# Mutating a minibinder against formylmethanofuran dehydrogenase subunit d

The starting design is a 63-residue helical minibinder that the calculation cannot place with any certainty on its target, subunit d of formylmethanofuran dehydrogenase from Methanothrix. All structures and binding outcomes here are computed predictions, not measurements.

Target sequence: MAVDVKVVTYRDIFQYGAEKMGLHSEEYLRLSASIILDKGDMASLGIAEGGKVLLENELNRIVVNATASADKPHPGLAFMIKSPWSNQLEGDESCPAGASGFRGIRAVVSPSSEGITQMDEILQRLRA

Starting design: SRDYNLSPEQFRLVEIVVAHIIRHHSKYSRDMTIYAVVEAAKEILDNPDMVEYARDLAKELLQ

The predicted pose of the binder on its target:
Amino acid sequence: MAVDVKVVTYRDIFQYGAEKMGLHSEEYLRLSASIILDKGDMASLGIAEGGKVLLENELNRIVVNATASADKPHPGLAFMIKSPWSNQLEGDESCPAGASGFRGIRAVVSPSSEGITQMDEILQRLRA
Amino acid sequence: SRDYNLSPEQFRLVEIVVAHIIRHHSKYSRDMTIYAVVEAAKEILDNPDMVEYARDLAKELLQ
Repeated sequence: MAVDVKVVTYRDIFQYGAEKMGLHSEEYLRLSASIILDKGDMASLGIAEGGKVLLENELNRIVVNATASADKPHPGLAFMIKSPWSNQLEGDESCPAGASGFRGIRAVVSPSSEGITQMDEILQRLRA
Repeated sequence: SRDYNLSPEQFRLVEIVVAHIIRHHSKYSRDMTIYAVVEAAKEILDNPDMVEYARDLAKELLQ
């Protein structure tokens, strides 16, 4: 019960506003520790809107909330706000230069009963 | 009526993100939503056509 995804990160000015309220604020956590998934991929995982998912690759693992994409199907493609959470999984991209090149984070998504990865845990990983 | 130098996948990336941001529209004015779409597109790919497409699409959907 897992789905391979390419995660595209994007900037969200709403997260910038939440960041000014503090990096440990509930608003910053909710916006940053979230992944947008294809509706079909969520159904395959048996996950409802707001369900928790484990994102894992060779670099790290995080637990975030899942939210269904608003529109057209895009299986295997997911979106996250660029943040300390998505950065845990980010490696260097080796791609040809040009308009067709874009970065993606490869990860496996699976259902999780663990708690959402907290900012303090991320900071502790960076100190290690 | 504009031509954008974007691949089919790049069009799809923009459309997905724009639809998501507009779904949050009830919190934000039209101008703020368009600004958010532009900023999101800049992060996805450093490509002026992607930014222009995102802006134009958001304007059309928010009529």

Each variant is made from the working design, the best so far, and compared with it. Mutations are always in the binder, and target residues are marked as such.

## L45F

Q: What happens when loop residue L45 becomes phenylalanine?

A: The mutation is predicted to stabilize the complex greatly, and it enters the working design. F45 rests against target F102. Pairing two aromatic rings plausibly helps anchor the binder, although the uncertain starting placement leaves no leucine contacts to compare.

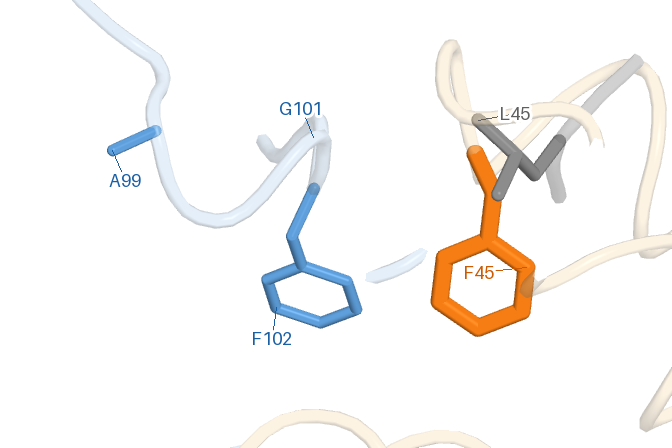
L45F near target G101 and F102, with the old side chain gray, the new one orange and target residues blue. In every panel, a dashed line is a polar contact in that particular model; some don't hold up in repeat predictions, and the text doesn't count them.

## H20F/I44E

Q: How does phenylalanine at 20 in helix 1 fare alongside glutamate at 44 in helix 2?

A: Predicted stability is about the same, so neither is kept. F20 retains histidine's packing with target Y10, I36 and F79 but loses its hydrogen bonds to target Y10 and D71. E44 meets target V8 and F102, as isoleucine does, and adds hydrogen bonds to target T9 and G104. The two effects may be small or may cancel.

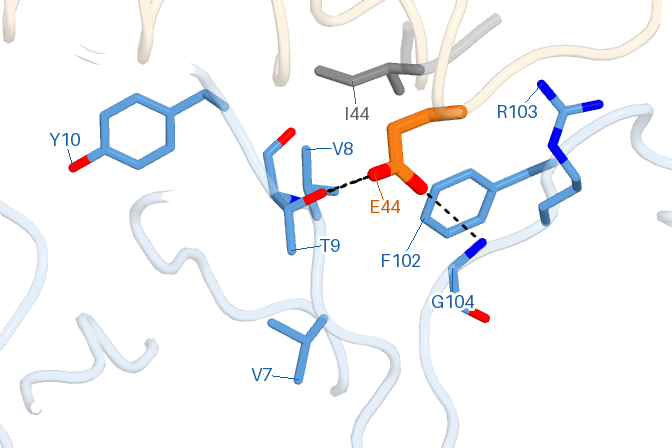
I44E among target V8, T9, F102 and G104.

## A40N

Q: What comes of replacing alanine with asparagine at 40 in helix 2?

A: The calculation favors it, and A40N is carried forward. Like alanine, N40 touches target Y10, but its amide also hydrogen-bonds to the backbone of target R11. This added polar link may explain the gain, perhaps helped by a new hydrogen bond between binder Y28 and target D12.

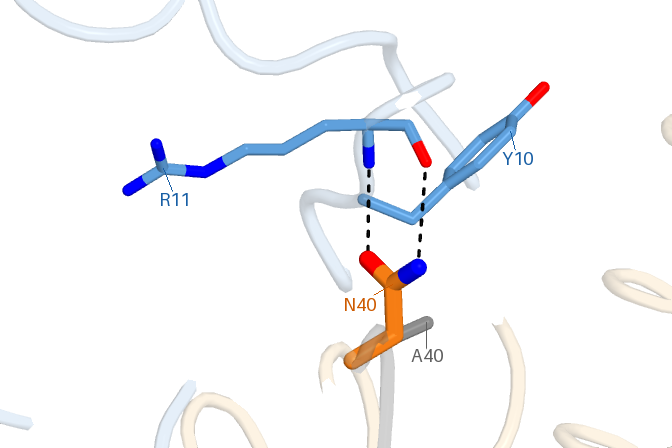
A40N beside target Y10 and R11.

## I44A

Q: What does alanine do in place of I44?

A: It leaves predicted stability essentially unchanged, and I44 stays. Alanine gives up the packing against target V8 and F102 while preserving the main-chain hydrogen bond with target R103. That packing seems dispensable here, possibly because binder V17 now reaches target V8.

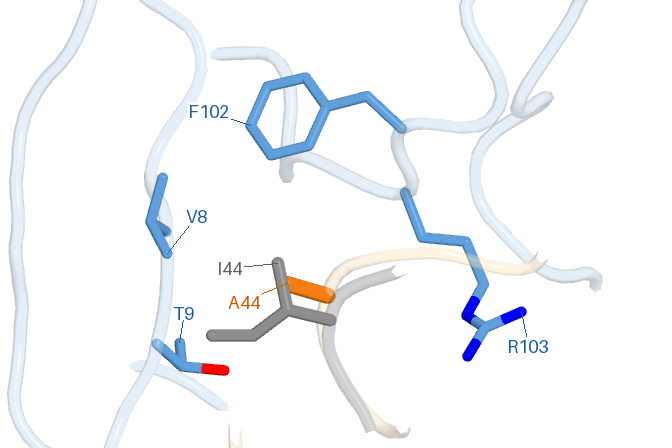
I44A with target V8, F102 and R103.

## Y28R

Q: How does the complex respond to arginine at loop position 28?

A: The calculation is indifferent, so tyrosine remains. Y28 lies against target D12 and F14 and hydrogen-bonds to the aspartate. Arginine keeps only the contact with target F14, forming no salt bridge despite its charge. New hydrogen bonds from binder H24 to target Y10 and D12 may compensate.

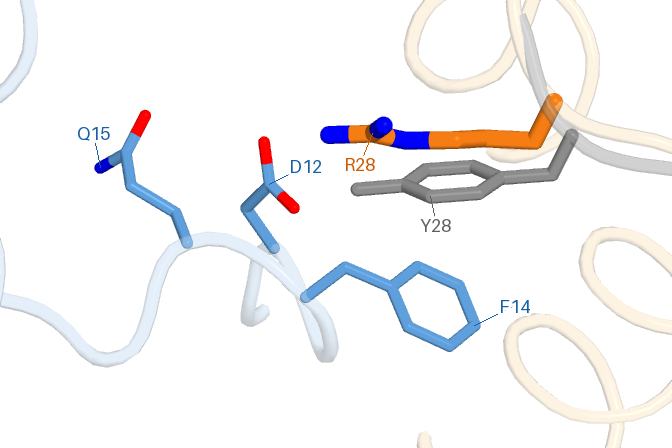
Y28R near target D12, F14 and Q15.

## N40Y/F45T

Q: What follows from tyrosine at 40 together with threonine at 45?

A: This pair is strongly disfavored by the calculation and is dropped. Y40 retains asparagine's contacts and adds a hydrogen bond to the backbone of target D12. T45 trades packing against target F102 for a hydrogen bond to the backbone of target G101. Losing the aromatic pairing is a plausible cause, but the bulkier residue at 40 could also contribute.

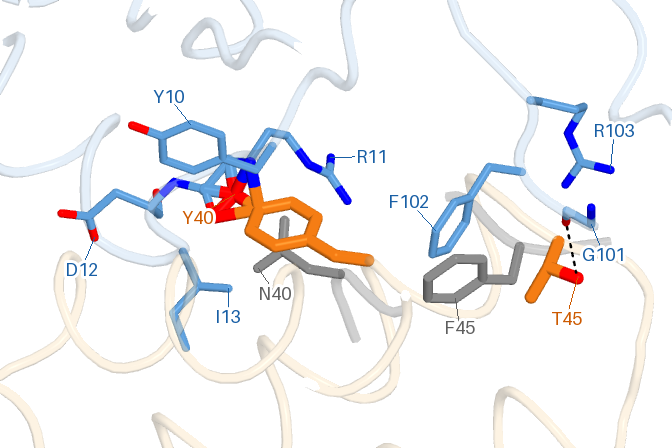
N40Y/F45T with target Y10, R11, D12, G101 and F102.

## H20Y/F45I

Q: What if H20 becomes tyrosine and F45 becomes isoleucine?

A: Together they are predicted to destabilize the complex, and the working design stands. Y20 hydrogen-bonds to target S69 instead of target Y10 and D71, and it loses touch with target F79. I45 still meets target F102, though without a ring. Either mutation could be responsible.

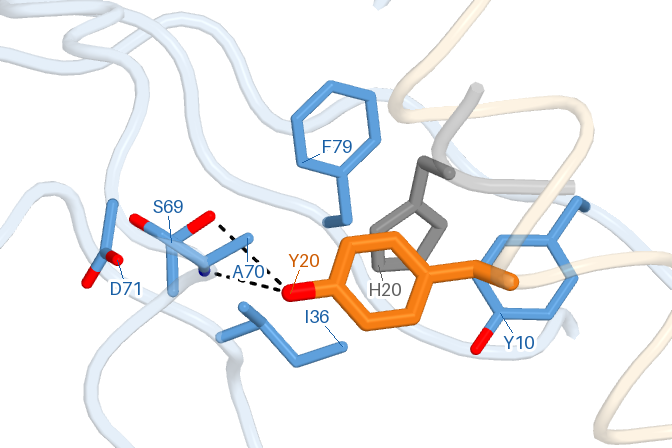
H20Y among target Y10, I36, S69, D71 and F79.

## R12V

Q: What is the effect of valine in place of R12 in helix 1?

A: Computed stability hardly moves, and the mutation is not adopted. Arginine donates a hydrogen bond to the backbone of target P73, whereas valine makes no lasting contact. That bond appears to be worth little, as is common when water can serve as an alternative partner.

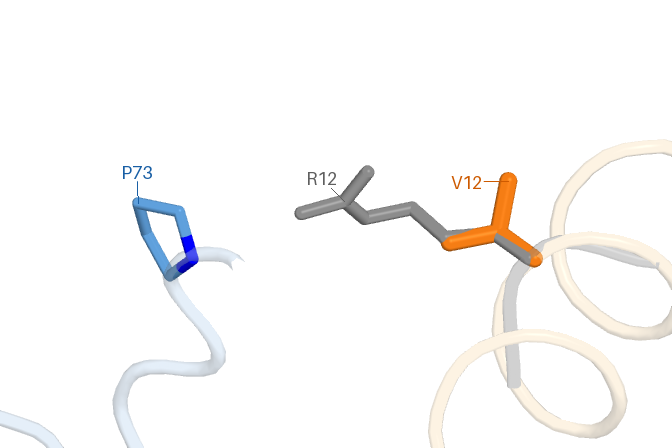
R12V beside target P73.

## V17L/E43L

Q: How do leucines fare at 17 in helix 1 and 43 in helix 2?

A: A large destabilization is predicted, so both are discarded. L43 still touches target R11 but cannot form glutamate's salt bridge, and its backbone no longer hydrogen-bonds to target R103. L17 only grazes target F79, against which the smaller valine packs. The loss may reflect the missing charge pair, a poorer fit at 17, or both.

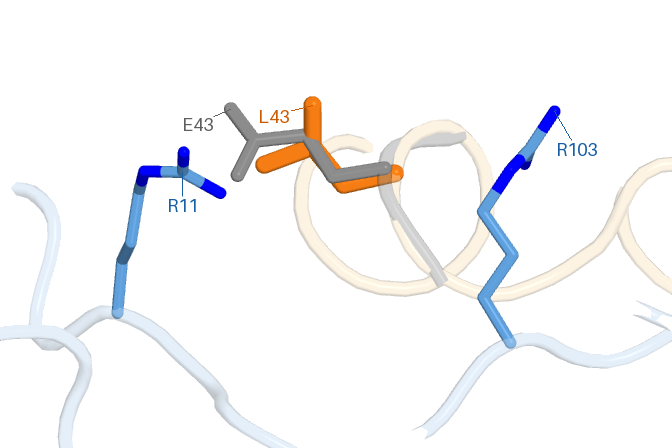
E43L with target R11 and R103.

## I16N/F45M

Q: What results from asparagine at 16 in helix 1 plus methionine at 45?

A: The calculation disfavors the variant, which is set aside. I16 contacts target H74 and F79, while the polar N16 keeps only the histidine. Flexible M45 merely brushes target G101 and F102. Both sites lose nonpolar packing, a likely cost that cannot be apportioned between them.

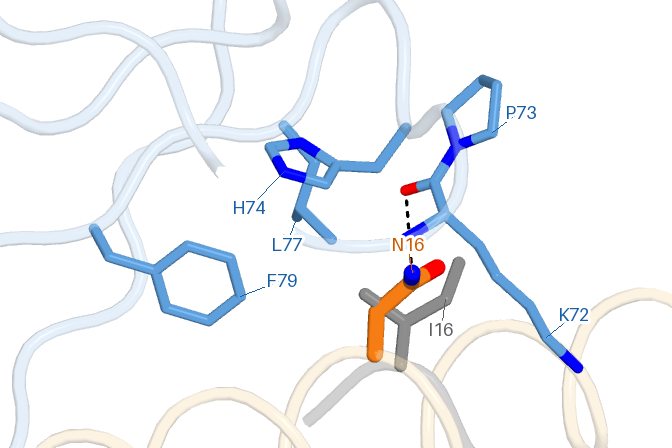
I16N near target H74, L77 and F79.

## H20F/I21L

Q: What happens with phenylalanine at 20 and leucine next door at 21?

A: The pair is predicted to stabilize the complex, joining L45F and A40N in the working design. F20 gives up histidine's hydrogen bonds but sits against target Y10, I36 and F79, a largely nonpolar patch of strand residues. L21 reaches target Y10, whereas I21 has no consistent contact. Since H20F brings no net gain alongside I44E, its partner seems to matter, but neither mutation can take sole credit.

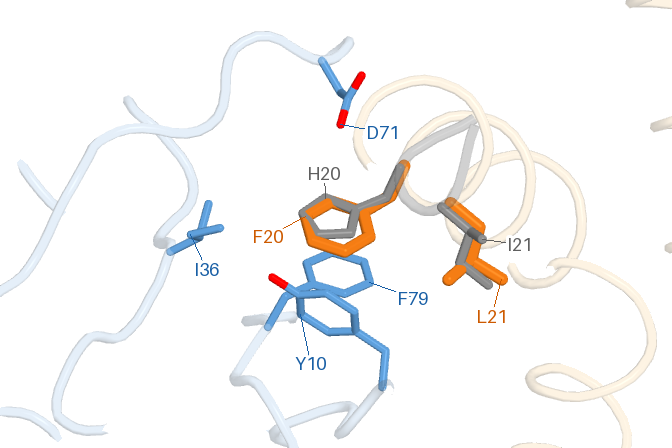
H20F/I21L with target Y10, I36, D71 and F79.

## F20I/Y35W

Q: How does isoleucine at 20 combine with tryptophan at 35 in helix 2?

A: The combination is heavily disfavored by the calculation and goes no further. I20 holds on to target F79 but loses target Y10 and I36. W35 lies against target I13 and F14, just as tyrosine does. The contacts point toward position 20, without excluding a cost from the larger ring at 35.

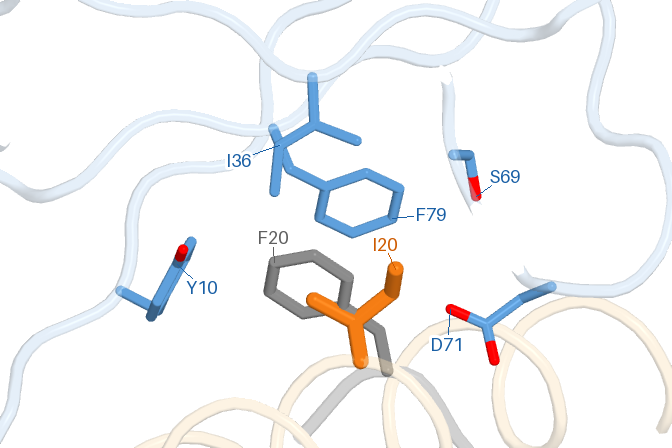
F20I among target Y10, I36, S69 and F79.

## F20I/N40Q

Q: What does isoleucine at 20 give when paired with glutamine at 40?

A: It gives a large predicted destabilization, and neither mutation is retained. I20 touches target Y10 and F79 but misses target I36. Q40 preserves the hydrogen bond to the backbone of target R11 and adds packing with target R11 and I13, while binder I44 loses target F102. Extra contacts at one position do not guarantee a better overall fit.

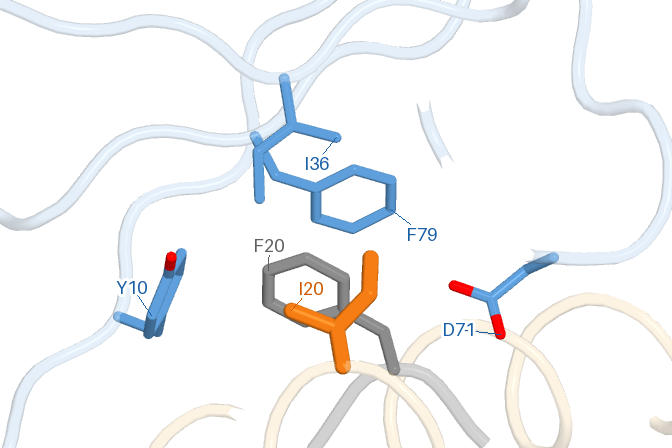
F20I with target Y10, I36 and F79.

## H24Q/E43D

Q: What comes of glutamine at 24 in helix 1 with aspartate at 43?

A: The prediction is roughly level, leaving the working design as it is. Q24 takes over histidine's packing against target Y10. D43 maintains the salt bridge with target R11, though its backbone hydrogen bond to target R103 disappears. Taken with V17L/E43L, this suggests that charge matters more than length at 43.

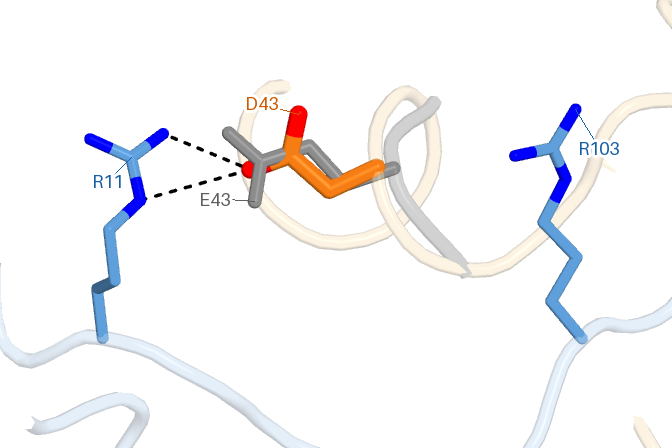
E43D beside target R11 and R103.

## F45E

Q: How does glutamate fare at position 45?

A: It is predicted to destabilize the complex sharply, so F45 stays. E45 still contacts target F102, but offers a charged carboxylate in place of a broad nonpolar face. Neighboring binder D46 also loses its main-chain hydrogen bond with target G101. This single mutation supports the inference that the phenyl ring itself matters.

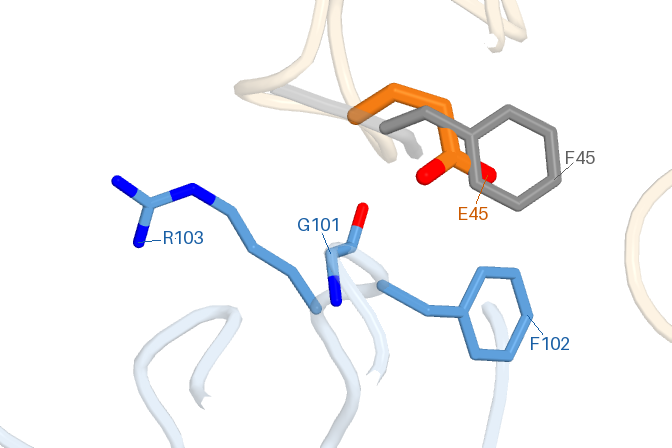
F45E near target G101, F102 and R103.

## F20Q

Q: What is the effect of glutamine at position 20?

A: The calculation strongly disfavors it, and F20 is retained. Q20 hydrogen-bonds to target S69 and D71 and still meets target F79, but leaves target Y10 and I36. The new polar bonds apparently cannot repay the lost nonpolar burial.

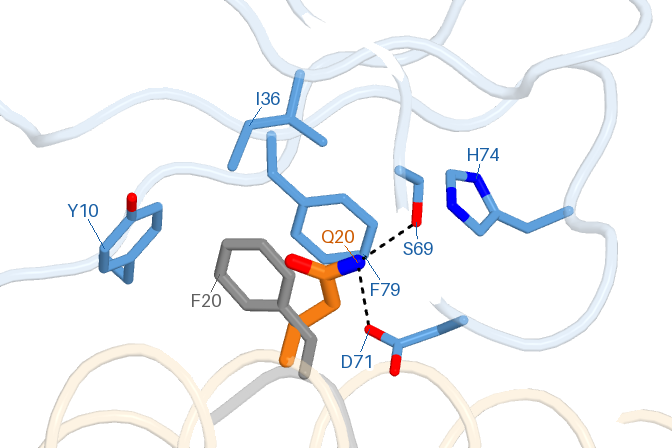
F20Q among target Y10, I36, S69, D71 and F79.

## F20I

Q: What does isoleucine at 20 do on its own?

A: It is predicted to destabilize the complex and is not kept. Of phenylalanine's partners, only target F79 remains, suggesting that a branched hydrophobic side chain cannot span the patch as a ring does. Both double variants containing F20I fare worse still, so Y35W and N40Q probably add costs in that setting.

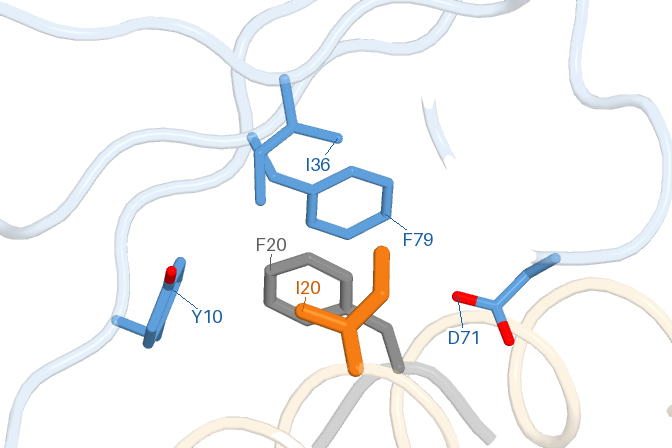
F20I near target Y10, I36, D71 and F79.

## F20H/E43D

Q: What happens when 20 returns to histidine and 43 becomes aspartate?

A: The variant is disfavored by the calculation, and the working design holds. H20 regains hydrogen bonds to target Y10 and D71 but lacks phenylalanine's contact with target I36. D43 keeps the salt bridge with target R11. Because E43D is tolerated alongside H24Q, the more polar ring at 20 is the likelier cause.

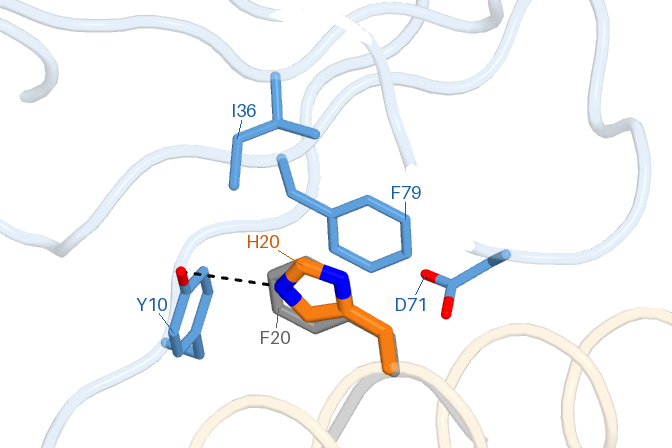
F20H with target Y10, I36, D71 and F79.

## H20F/I21L/A40N/L45F

The best design overall carries these four mutations. The calculation favors it by a wide margin over the start and places it on the target with confidence.

Final design: SRDYNLSPEQFRLVEIVVAFLIRHHSKYSRDMTIYAVVENAKEIFDNPDMVEYARDLAKELLQ

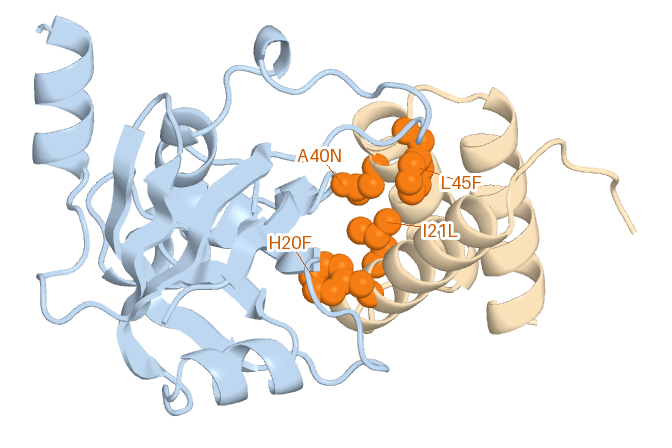
The whole final complex, with the target pale blue, the binder pale orange and the side chains that differ from the start as orange spheres.

## What this target wants from a binder

The predictions favor phenylalanine at two binder positions: 45, against target F102, and 20, across target Y10, I36 and F79. Single mutations support both. Leucine at 21 adds contact with target Y10, although its benefit is seen only together with F20.

Around these anchors, the calculation favors well-placed polar groups. Asparagine at 40 reaches the backbone of target R11, and an acidic residue at 43 pairs with that arginine's side chain. Binder Y28, M32 and Y35 cover target F14, though their individual worth is not established. Positions 12, 28 and 44 each tolerate the single mutation tried.

The predictions argue most clearly against glutamate at 45 and glutamine or isoleucine at 20, even where new hydrogen bonds form. Evidence from paired mutations, which is less certain, also cautions against enlarging N40 or V17, removing the charge at 43, making 16 polar, or putting other nonaromatic residues at 45.